A histidine in a surface loop is the most distinctive residue of this site, lying among nonpolar side chains and a scatter of charged ones. It belongs to the target, a PIN domain-containing protein from Candidatus Naiadarchaeales, and the binder is a 121-residue nanobody.

Target sequence: MKVHKVLADTNTLIYAAQKKRDLFDDLQKYLGAFELIVLSAVKEELEKQAERAKKLKRTRSPAKIALELLRGHAKTVQYSIKGKSTDDLILDYAKKNDCLVLTNDRSLKRRLAAAGVKVVPAELFTRKFG

Starting nanobody: EVQLVESGGGTVQPGGSLRLSCEVSGTDYSVYPMGWDRQAPGKQRELVATISIFGRTTYADSVKGRFAISRDKDKNTVYLEMNNLKPEDTAVYYCDVGIVNRATRVHHRSWGQGTQVTVSS

In silico complex, binder last:
Amino acid sequence: MKVHKVLADTNTLIYAAQKKRDLFDDLQKYLGAFELIVLSAVKEELEKQAERAKKLKRTRSPAKIALELLRGHAKTVQYSIKGKSTDDLILDYAKKNDCLVLTNDRSLKRRLAAAGVKVVPAELFTRKFG
Amino acid sequence: EVQLVESGGGTVQPGGSLRLSCEVSGTDYSVYPMGWDRQAPGKQRELVATISIFGRTTYADSVKGRFAISRDKDKNTVYLEMNNLKPEDTAVYYCDVGIVNRATRVHHRSWGQGTQVTVSS
Repeated sequence: MKVHKVLADTNTLIYAAQKKRDLFDDLQKYLGAFELIVLSAVKEELEKQAERAKKLKRTRSPAKIALELLRGHAKTVQYSIKGKSTDDLILDYAKKNDCLVLTNDRSLKRRLAAAGVKVVPAELFTRKFG
Repeated sequence: EVQLVESGGGTVQPGGSLRLSCEVSGTDYSVYPMGWDRQAPGKQRELVATISIFGRTTYADSVKGRFAISRDKDKNTVYLEMNNLKPEDTAVYYCDVGIVNRATRVHHRSWGQGTQVTVSS
């Protein structure tokens, strides 16, 4: 049984939390066995957004919800390259590690396609119980 | 090793009620609830109810208003309350869950061996 590696970007995790989408159910039904990987840069972006919302006294932030969702369910990977943006790191890691990338960002999707990296289909976020 | 234990099945009269539970045992895994399926004699397995990690529920049309899925706050147990049971609800009921290895964070889907529900006069 193949275990698929899935790499998620920051905005997709925030969006899923905002819309209360069950990423794990969707990924499991689409892929079967999988591991969700979150690069340290992505986790840091979530942490910064959650801390900013706390300082503004917001009751719940999507970033905090995303972090809670990831706890116990995702593998955090320390990954940095001098001078590289978060999107650059996602692209580089996914190429080197044969990852599928979960993203809705059109610019990142285009870069991934050009590099031969597969994107998890967007319809996972629209599934309804029939 | 993970073991799923469905319980709460049995024989009841039409209009009766049962509460099914699904509990996971094992030290290497965490469980996130996904739903309940059933399979009646001579029929294909069908999805009955789902519950998301955010607590949103969905139901097959044939059970809406009669069945309620829930989970406890620890997320290791999922329940199906079945009310106003009908002979058509007779089936083996399966817990349908996701499991995640705590060390590797690898996710698998799992089902128990099922619990029999029989509704007869």

Numbering runs sequentially along each chain and follows no antibody scheme. Every structure and outcome here is a computed prediction, with no laboratory measurement behind it.

At the start, the nanobody's CDR1 and CDR3 meet that histidine, the target's His73, and nearby Phe24. CDR3 also pairs with the strand carrying target Phe34, while CDR2 covers target Lys20 to Asp22, Ile65 and Leu69. Each variant is built on the baseline, the best design so far, and compared with it.

## Variant 1: F54N and Y59V

In CDR2, Phe54 rests against the target's Lys20, Arg21, Ile65 and Leu69, while Tyr59 only grazes target Phe129. The pair of substitutions is predicted to be harmful and is dropped. Asn54 hardly reaches the patch the ring covered, and the binder's Ile53 loses its backbone hydrogen bond to target Asp22. Val59 stays peripheral, so position 54 is the likelier cause, though the effects are not separated.

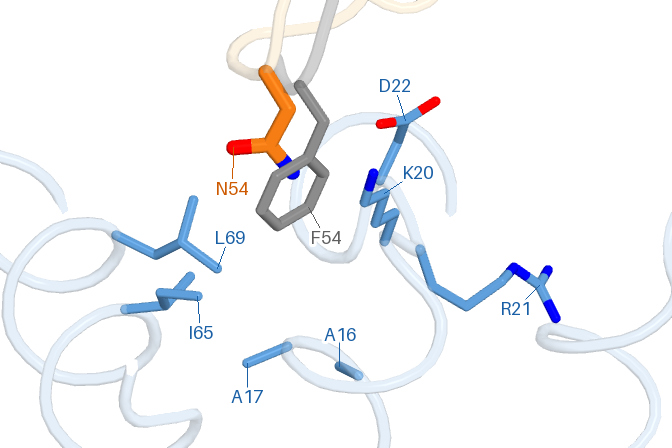
F54N, with the old side chain in gray, the new in orange, and target residues including Lys20, Arg21, Ile65 and Leu69 in blue. The close-ups each come from a single predicted structure, whose polar contacts are dashed; some don't hold up in repeat predictions, and the text doesn't count them.

## Variant 2: F54W

Tryptophan replaces the same Phe54 over the target's Ile65 and Leu69. Predicted binding is about the same, and the baseline stands. Trp54 keeps the nonpolar contacts and hydrogen-bonds to the backbone of target Lys20 and Arg21. The patch seems to accept either ring, with no clear reward for the added bonds.

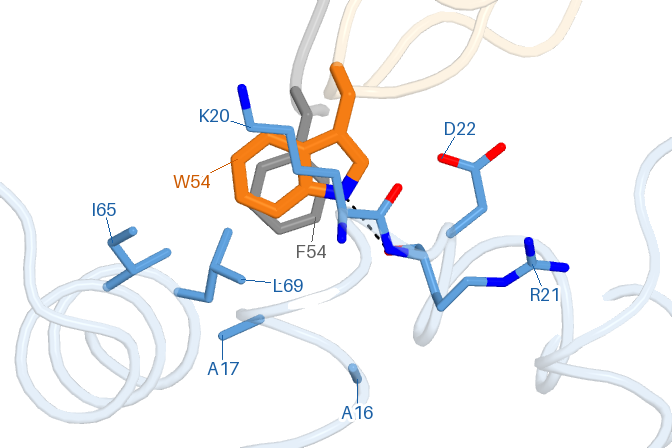
F54W beside target Lys20, Arg21, Ile65 and Leu69.

## Variant 3: H107T

His107 in CDR3 lies against the target's Phe24, Phe34 and His73. It pairs backbone to backbone with Phe34 and hydrogen-bonds to the backbone of His73. With threonine, the nanobody is predicted to bind much worse, and the substitution is rejected. The complex can no longer be modelled reliably, perhaps because a short, branched side chain cannot fill the space among those rings.

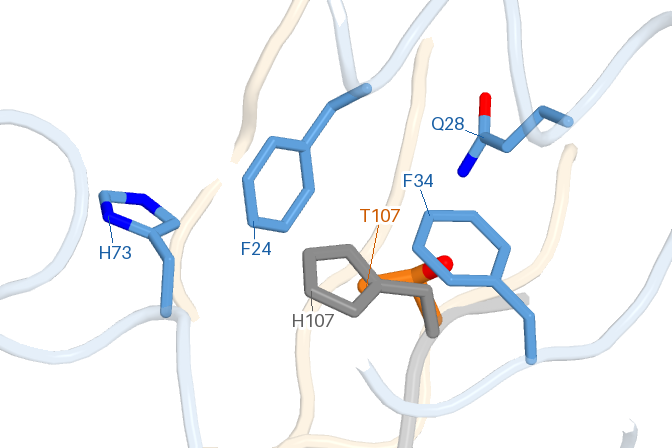
H107T among target Phe24, Phe34 and His73.

## Variant 4: P33S and F54W

Pro33 in CDR1 has no consistent contact with the target, and Phe54 covers target Ile65 and Leu69. This combination is predicted to be helpful and becomes the baseline. Ser33 hydrogen-bonds to target Asp25, and Trp54 repeats its backbone bonds. The binder's Ser52 and Arg56 gain a hydrogen bond and a salt bridge, respectively, to target Asp22, as Ile53 loses its bond there. Since F54W alone is neutral, the gain probably comes from serine, alone or in concert with tryptophan.

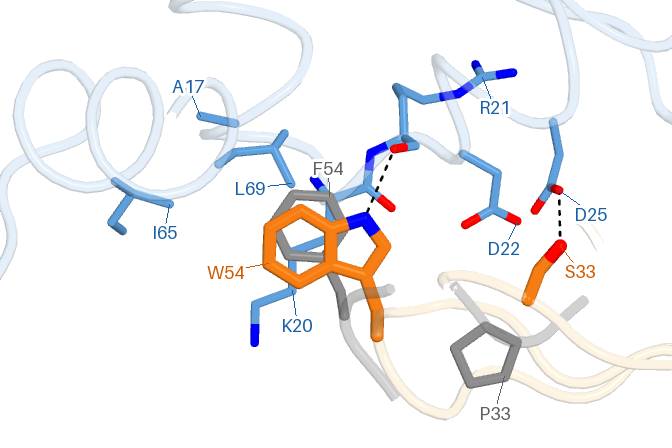
P33S and F54W with target Lys20, Arg21, Asp22, Asp25, Ile65 and Leu69.

## Variant 5: V106L and R109Y

In CDR3, Val106 touches the target's Val3, and Arg109 forms a salt bridge with target Asp25 and a hydrogen bond with Gln28. Together the substitutions are predicted to be very harmful, so neither is kept. No dependable binding arrangement emerges. Tyrosine gives up the charge and leucine may crowd the neighboring strand, but the blame cannot be divided.

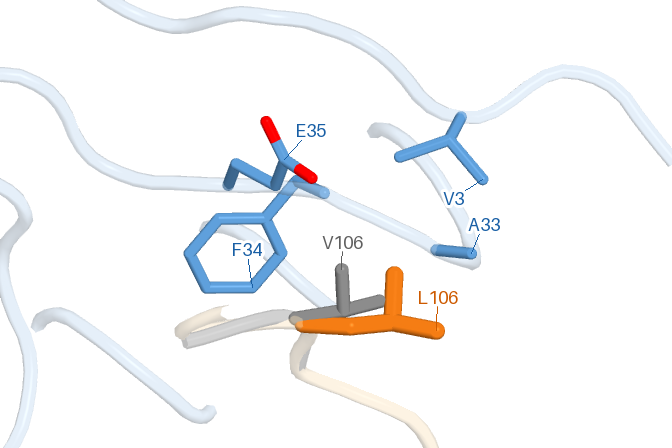
V106L near target Val3, Ala33, Phe34 and Glu35.

## Variant 6: W54H

Trp54 spans the target's Lys20, Ile65 and Leu69 and bonds to the backbone of Lys20 and Arg21. Histidine is predicted to bind far worse, and tryptophan stays. His54 retains only the Arg21 bond and the Leu69 contact. Its smaller, more polar ring probably covers too little of the nonpolar patch.

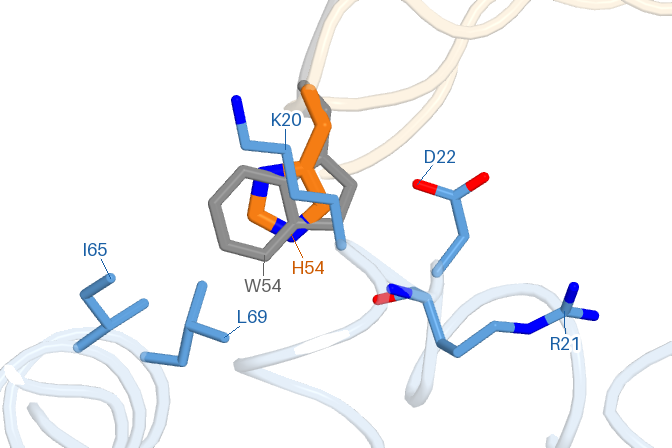
W54H with target Lys20, Arg21, Ile65 and Leu69.

## Variant 7: H108L

His108 in CDR3 sits against the target's Ala33. Leucine here is predicted to be helpful and joins the baseline. Leu108 keeps that contact and also reaches target Met1, while the binder's Ile53 regains contact with target Phe24. An aliphatic side chain plausibly suits methionine and alanine better than a polar ring does.

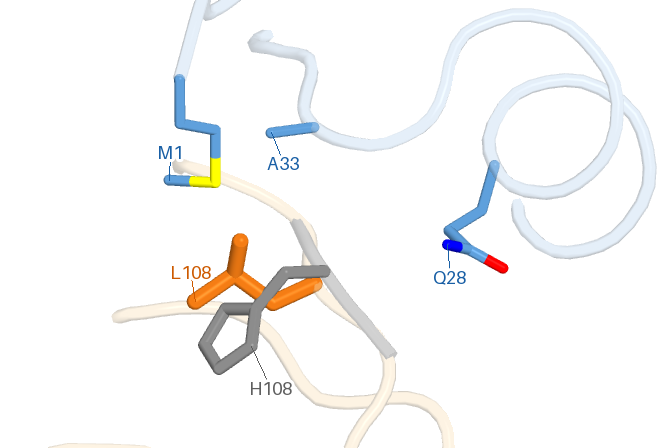
H108L near target Met1, Gln28 and Ala33.

## Variant 8: R109Q

Arg109 pairs with the target's Asp25 and both touches and hydrogen-bonds to Gln28. The glutamine variant is predicted to bind worse and is set aside. Gln109 preserves the Gln28 interactions but cannot form the salt bridge, which suggests that positive charge is useful here. New binder contacts with target Phe129 do not make up the loss.

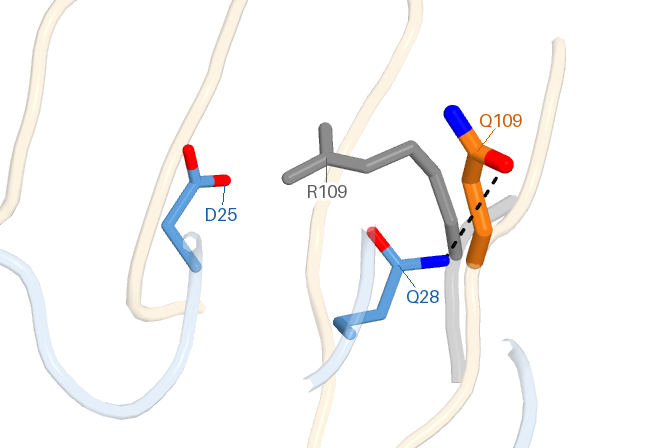
R109Q beside target Asp25 and Gln28.

## Variant 9: G98N

Gly98 in CDR3 has no side chain and no steady contact with the target. With asparagine the design is predicted to bind better, making it the new baseline. Asn98 hydrogen-bonds to target Asp25 and lies against Gln28. The amide appears to fill unused space while giving the carboxylate a hydrogen-bond donor.

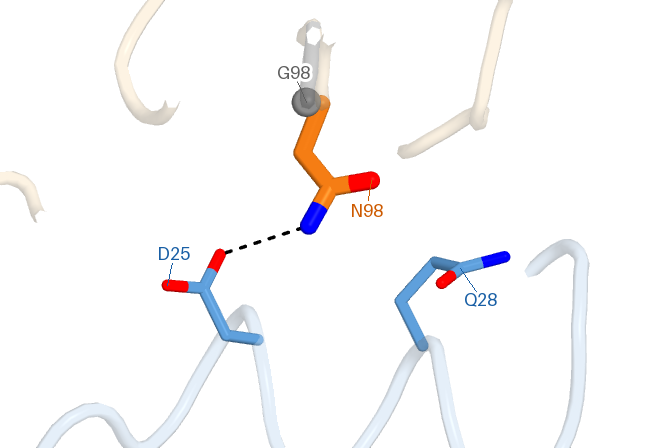
G98N beside target Asp25 and Gln28.

## Variant 10: W54T

Trp54 still covers the target's Lys20, Ile65 and Leu69. Threonine is predicted to be harmful and is not adopted. Thr54 hydrogen-bonds to target Asp22 but gives up the indole's contacts. As with asparagine and histidine, a smaller polar residue seems a poor trade for a large hydrophobic ring, although the contacts do not explain why histidine's loss is greater.

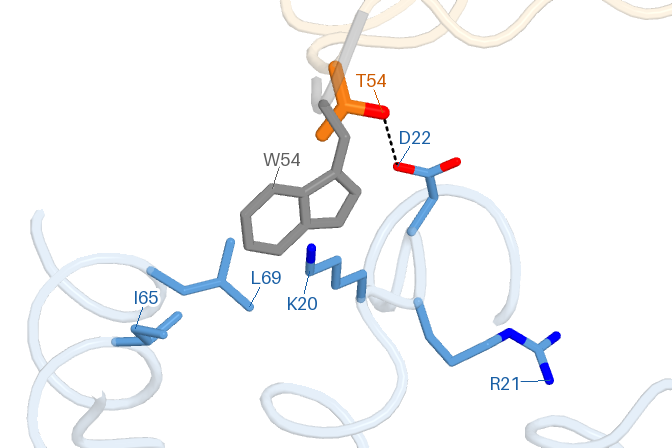
W54T with target Lys20, Arg21, Asp22, Ile65 and Leu69.

## Variant 11: H107F

His107 nestles among the target's Phe24, Phe34 and His73 and bonds to the His73 backbone. Predicted binding is worse with phenylalanine, so histidine remains. Phe107 keeps the ring contacts and the strand pairing but not the His73 bond. The binder's Trp54 also loses its backbone bonds, and Arg56 its salt bridge. Taken with the larger loss for threonine, this suggests that both the ring and its hydrogen bonding matter.

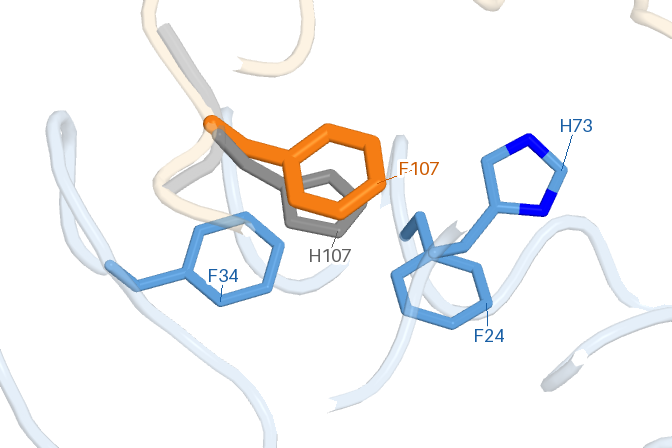
H107F among target Phe24, Phe34 and His73.

## Variant 12: Y32Q

Tyr32 in CDR1 leans on the target's Phe24 and His73. Glutamine is predicted to be very harmful and is discarded. Gln32 hydrogen-bonds to His73 but loses the ring contacts. The binder's Trp54 also parts from target Ile65, and Arg56 from Asp22, so the tyrosine may help seat CDR2 as well.

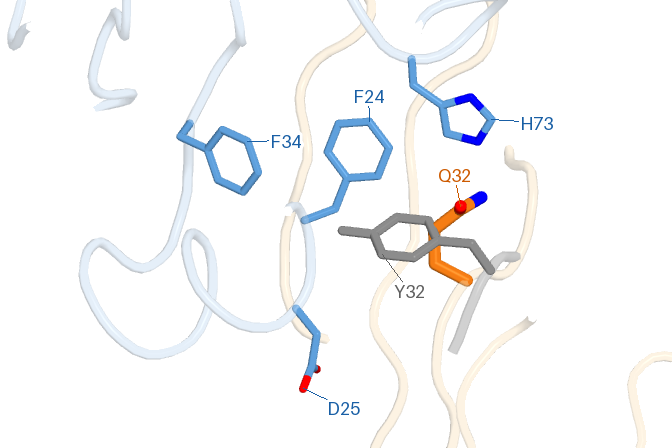
Y32Q with target Phe24, Asp25, Phe34 and His73.

## Variant 13: R105F

Arg105 in CDR3 lies along the target's Gly72, His73, Ala74 and Lys75. Phenylalanine is predicted to be harmless but no improvement, leaving the baseline unchanged. Phe105 covers the same stretch, which suggests that arginine contributes its bulk more than its charge.

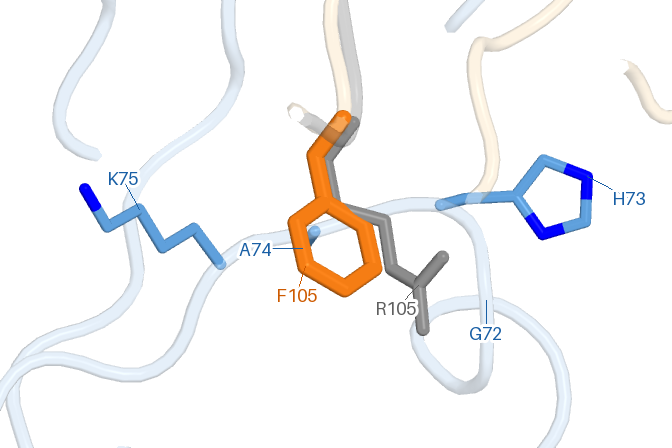
R105F along target Gly72 to Lys75.

## Variant 14: N98I

Asn98 hydrogen-bonds to the target's Asp25 and touches Gln28. The isoleucine variant is predicted to bind much worse and is not carried forward. Ile98 touches both residues but offers no side-chain hydrogen bond. Covering a carboxylate with a nonpolar group is probably costly, so asparagine's advantage over glycine looks like more than filled space.

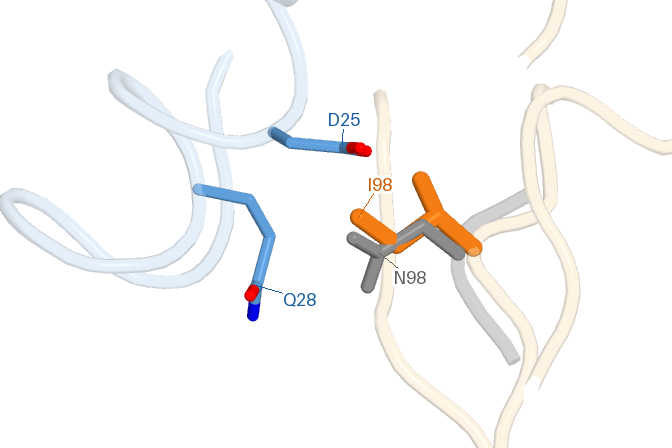
N98I beside target Asp25 and Gln28.

## Variant 15: I53N

Ile53 in CDR2 now only brushes the target's Asp22, Leu69 and His73. Asparagine is predicted to be harmful, and isoleucine stays. Asn53 bonds to Asp22 through its backbone, but the binder's Ser52 loses its own Asp22 bond and Trp54 its bonds to the target backbone. A polar residue here may unsettle the loop.

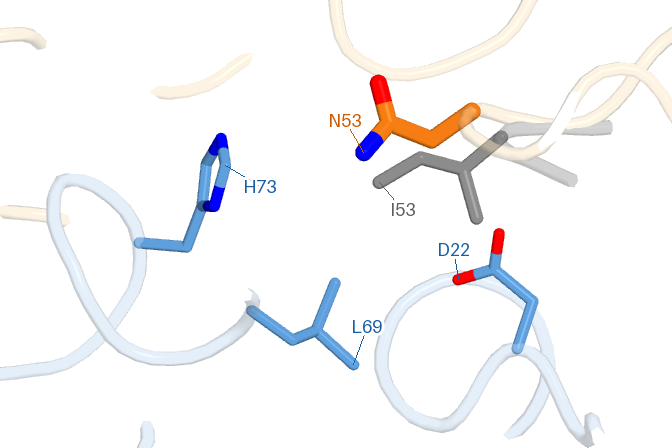
I53N near target Asp22, Leu69 and His73.

## Variant 16: Y32F and L108G

Tyr32 rests on the target's Phe24 and His73, and Leu108 on target Met1. This pair is predicted to bind far worse and is rejected. Phe32 keeps the ring contacts and adds target Asp25, whereas Gly108 loses Met1 and only skims Gln28. The binder's Trp54 also leaves target Ile65. Lost contact and a looser CDR3 make glycine the likelier cause, but the missing tyrosine hydroxyl may contribute.

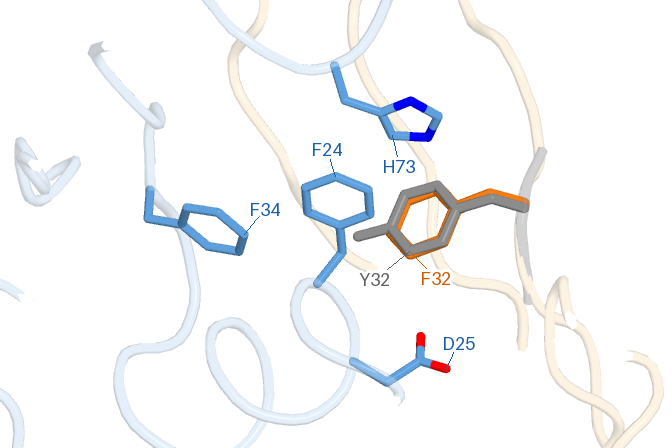
Y32F with target Phe24, Asp25, Phe34 and His73.

## Variant 17: I53L

Ile53 makes only glancing contact with the target's Asp22, Leu69 and His73. Leucine is predicted to be harmless, with no gain, and the baseline holds. Leu53 settles against target Phe24. Given the result for asparagine, nonpolar character seems to matter more here than exact shape.

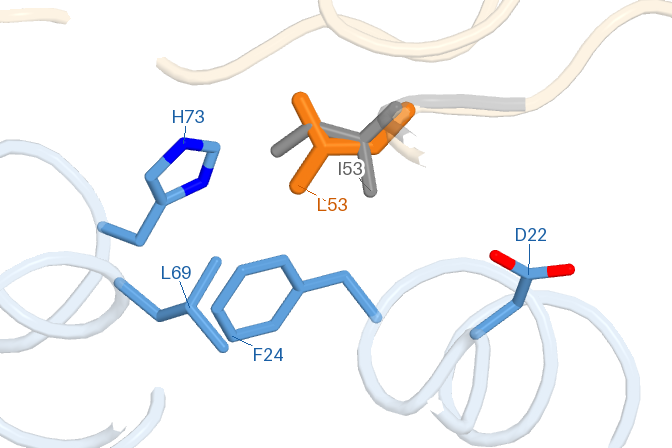
I53L near target Asp22, Phe24, Leu69 and His73.

## Variant 18: R105G

Arg105 covers the target's Gly72 to Lys75. With glycine the nanobody is predicted to bind worse, so arginine is retained. Gly105 makes only faint contact with target Phe34, Glu35, Leu36 and His73. Since phenylalanine is tolerated, the loss probably reflects missing bulk or added loop flexibility.

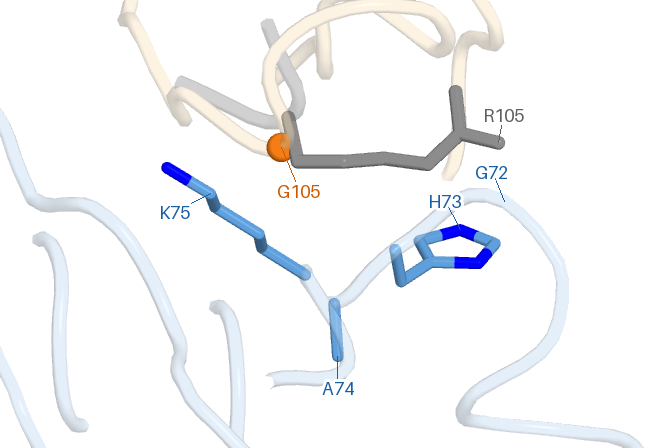
R105G along target Gly72 to Lys75.

## The resulting design

The best design is variant 9, carrying P33S, F54W, G98N and H108L. It is predicted to bind far better than the starting nanobody, and its interface is modelled with confidence.

Final nanobody: EVQLVESGGGTVQPGGSLRLSCEVSGTDYSVYSMGWDRQAPGKQRELVATISIWGRTTYADSVKGRFAISRDKDKNTVYLEMNNLKPEDTAVYYCDVNIVNRATRVHLRSWGQGTQVTVSS

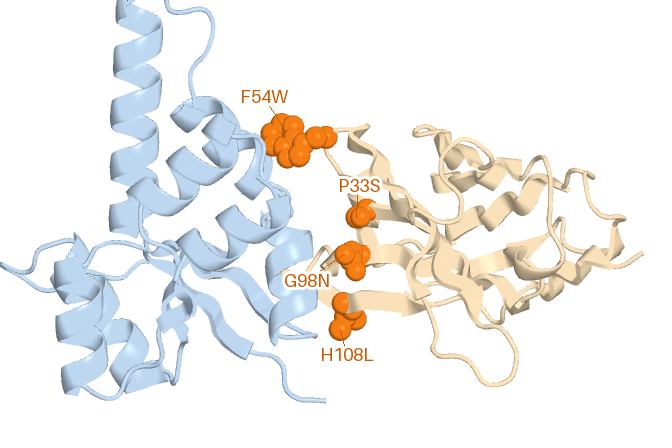
The whole final complex, with the target in pale blue, the binder in pale orange and the side chains that differ from the start as orange spheres.

## What this target wants

The predictions favor rings against the target's Phe24, Phe34 and His73. Binder position 107 does best with histidine, which combines ring contact with a hydrogen bond to the target backbone, and position 32 with tyrosine. Over target Ile65 and Leu69, binder position 54 calls for a large hydrophobic ring, either tryptophan or phenylalanine.

Around the target's acidic residues, the predictions favor hydrogen-bond donors and positive charge. The binder's Ser33 and Asn98 serve Asp25, while Ser52 and Arg56 serve Asp22, though the latter pair is untested by substitution. Arginine is preferred to glutamine at binder position 109, even though the final model shows it only lying against target Gln28.

At the edges, the favored choices are leucine at binder position 108 near target Met1, isoleucine or leucine at 53, and a bulky side chain at 105, charged or not. The changes to avoid are smaller polar residues in place of the rings at 32, 54 and 107, a nonpolar side chain at 98, asparagine at 53, and glycine at 105 or, less certainly, 108. In these models, a new hydrogen bond does not repay the loss of a well-seated ring.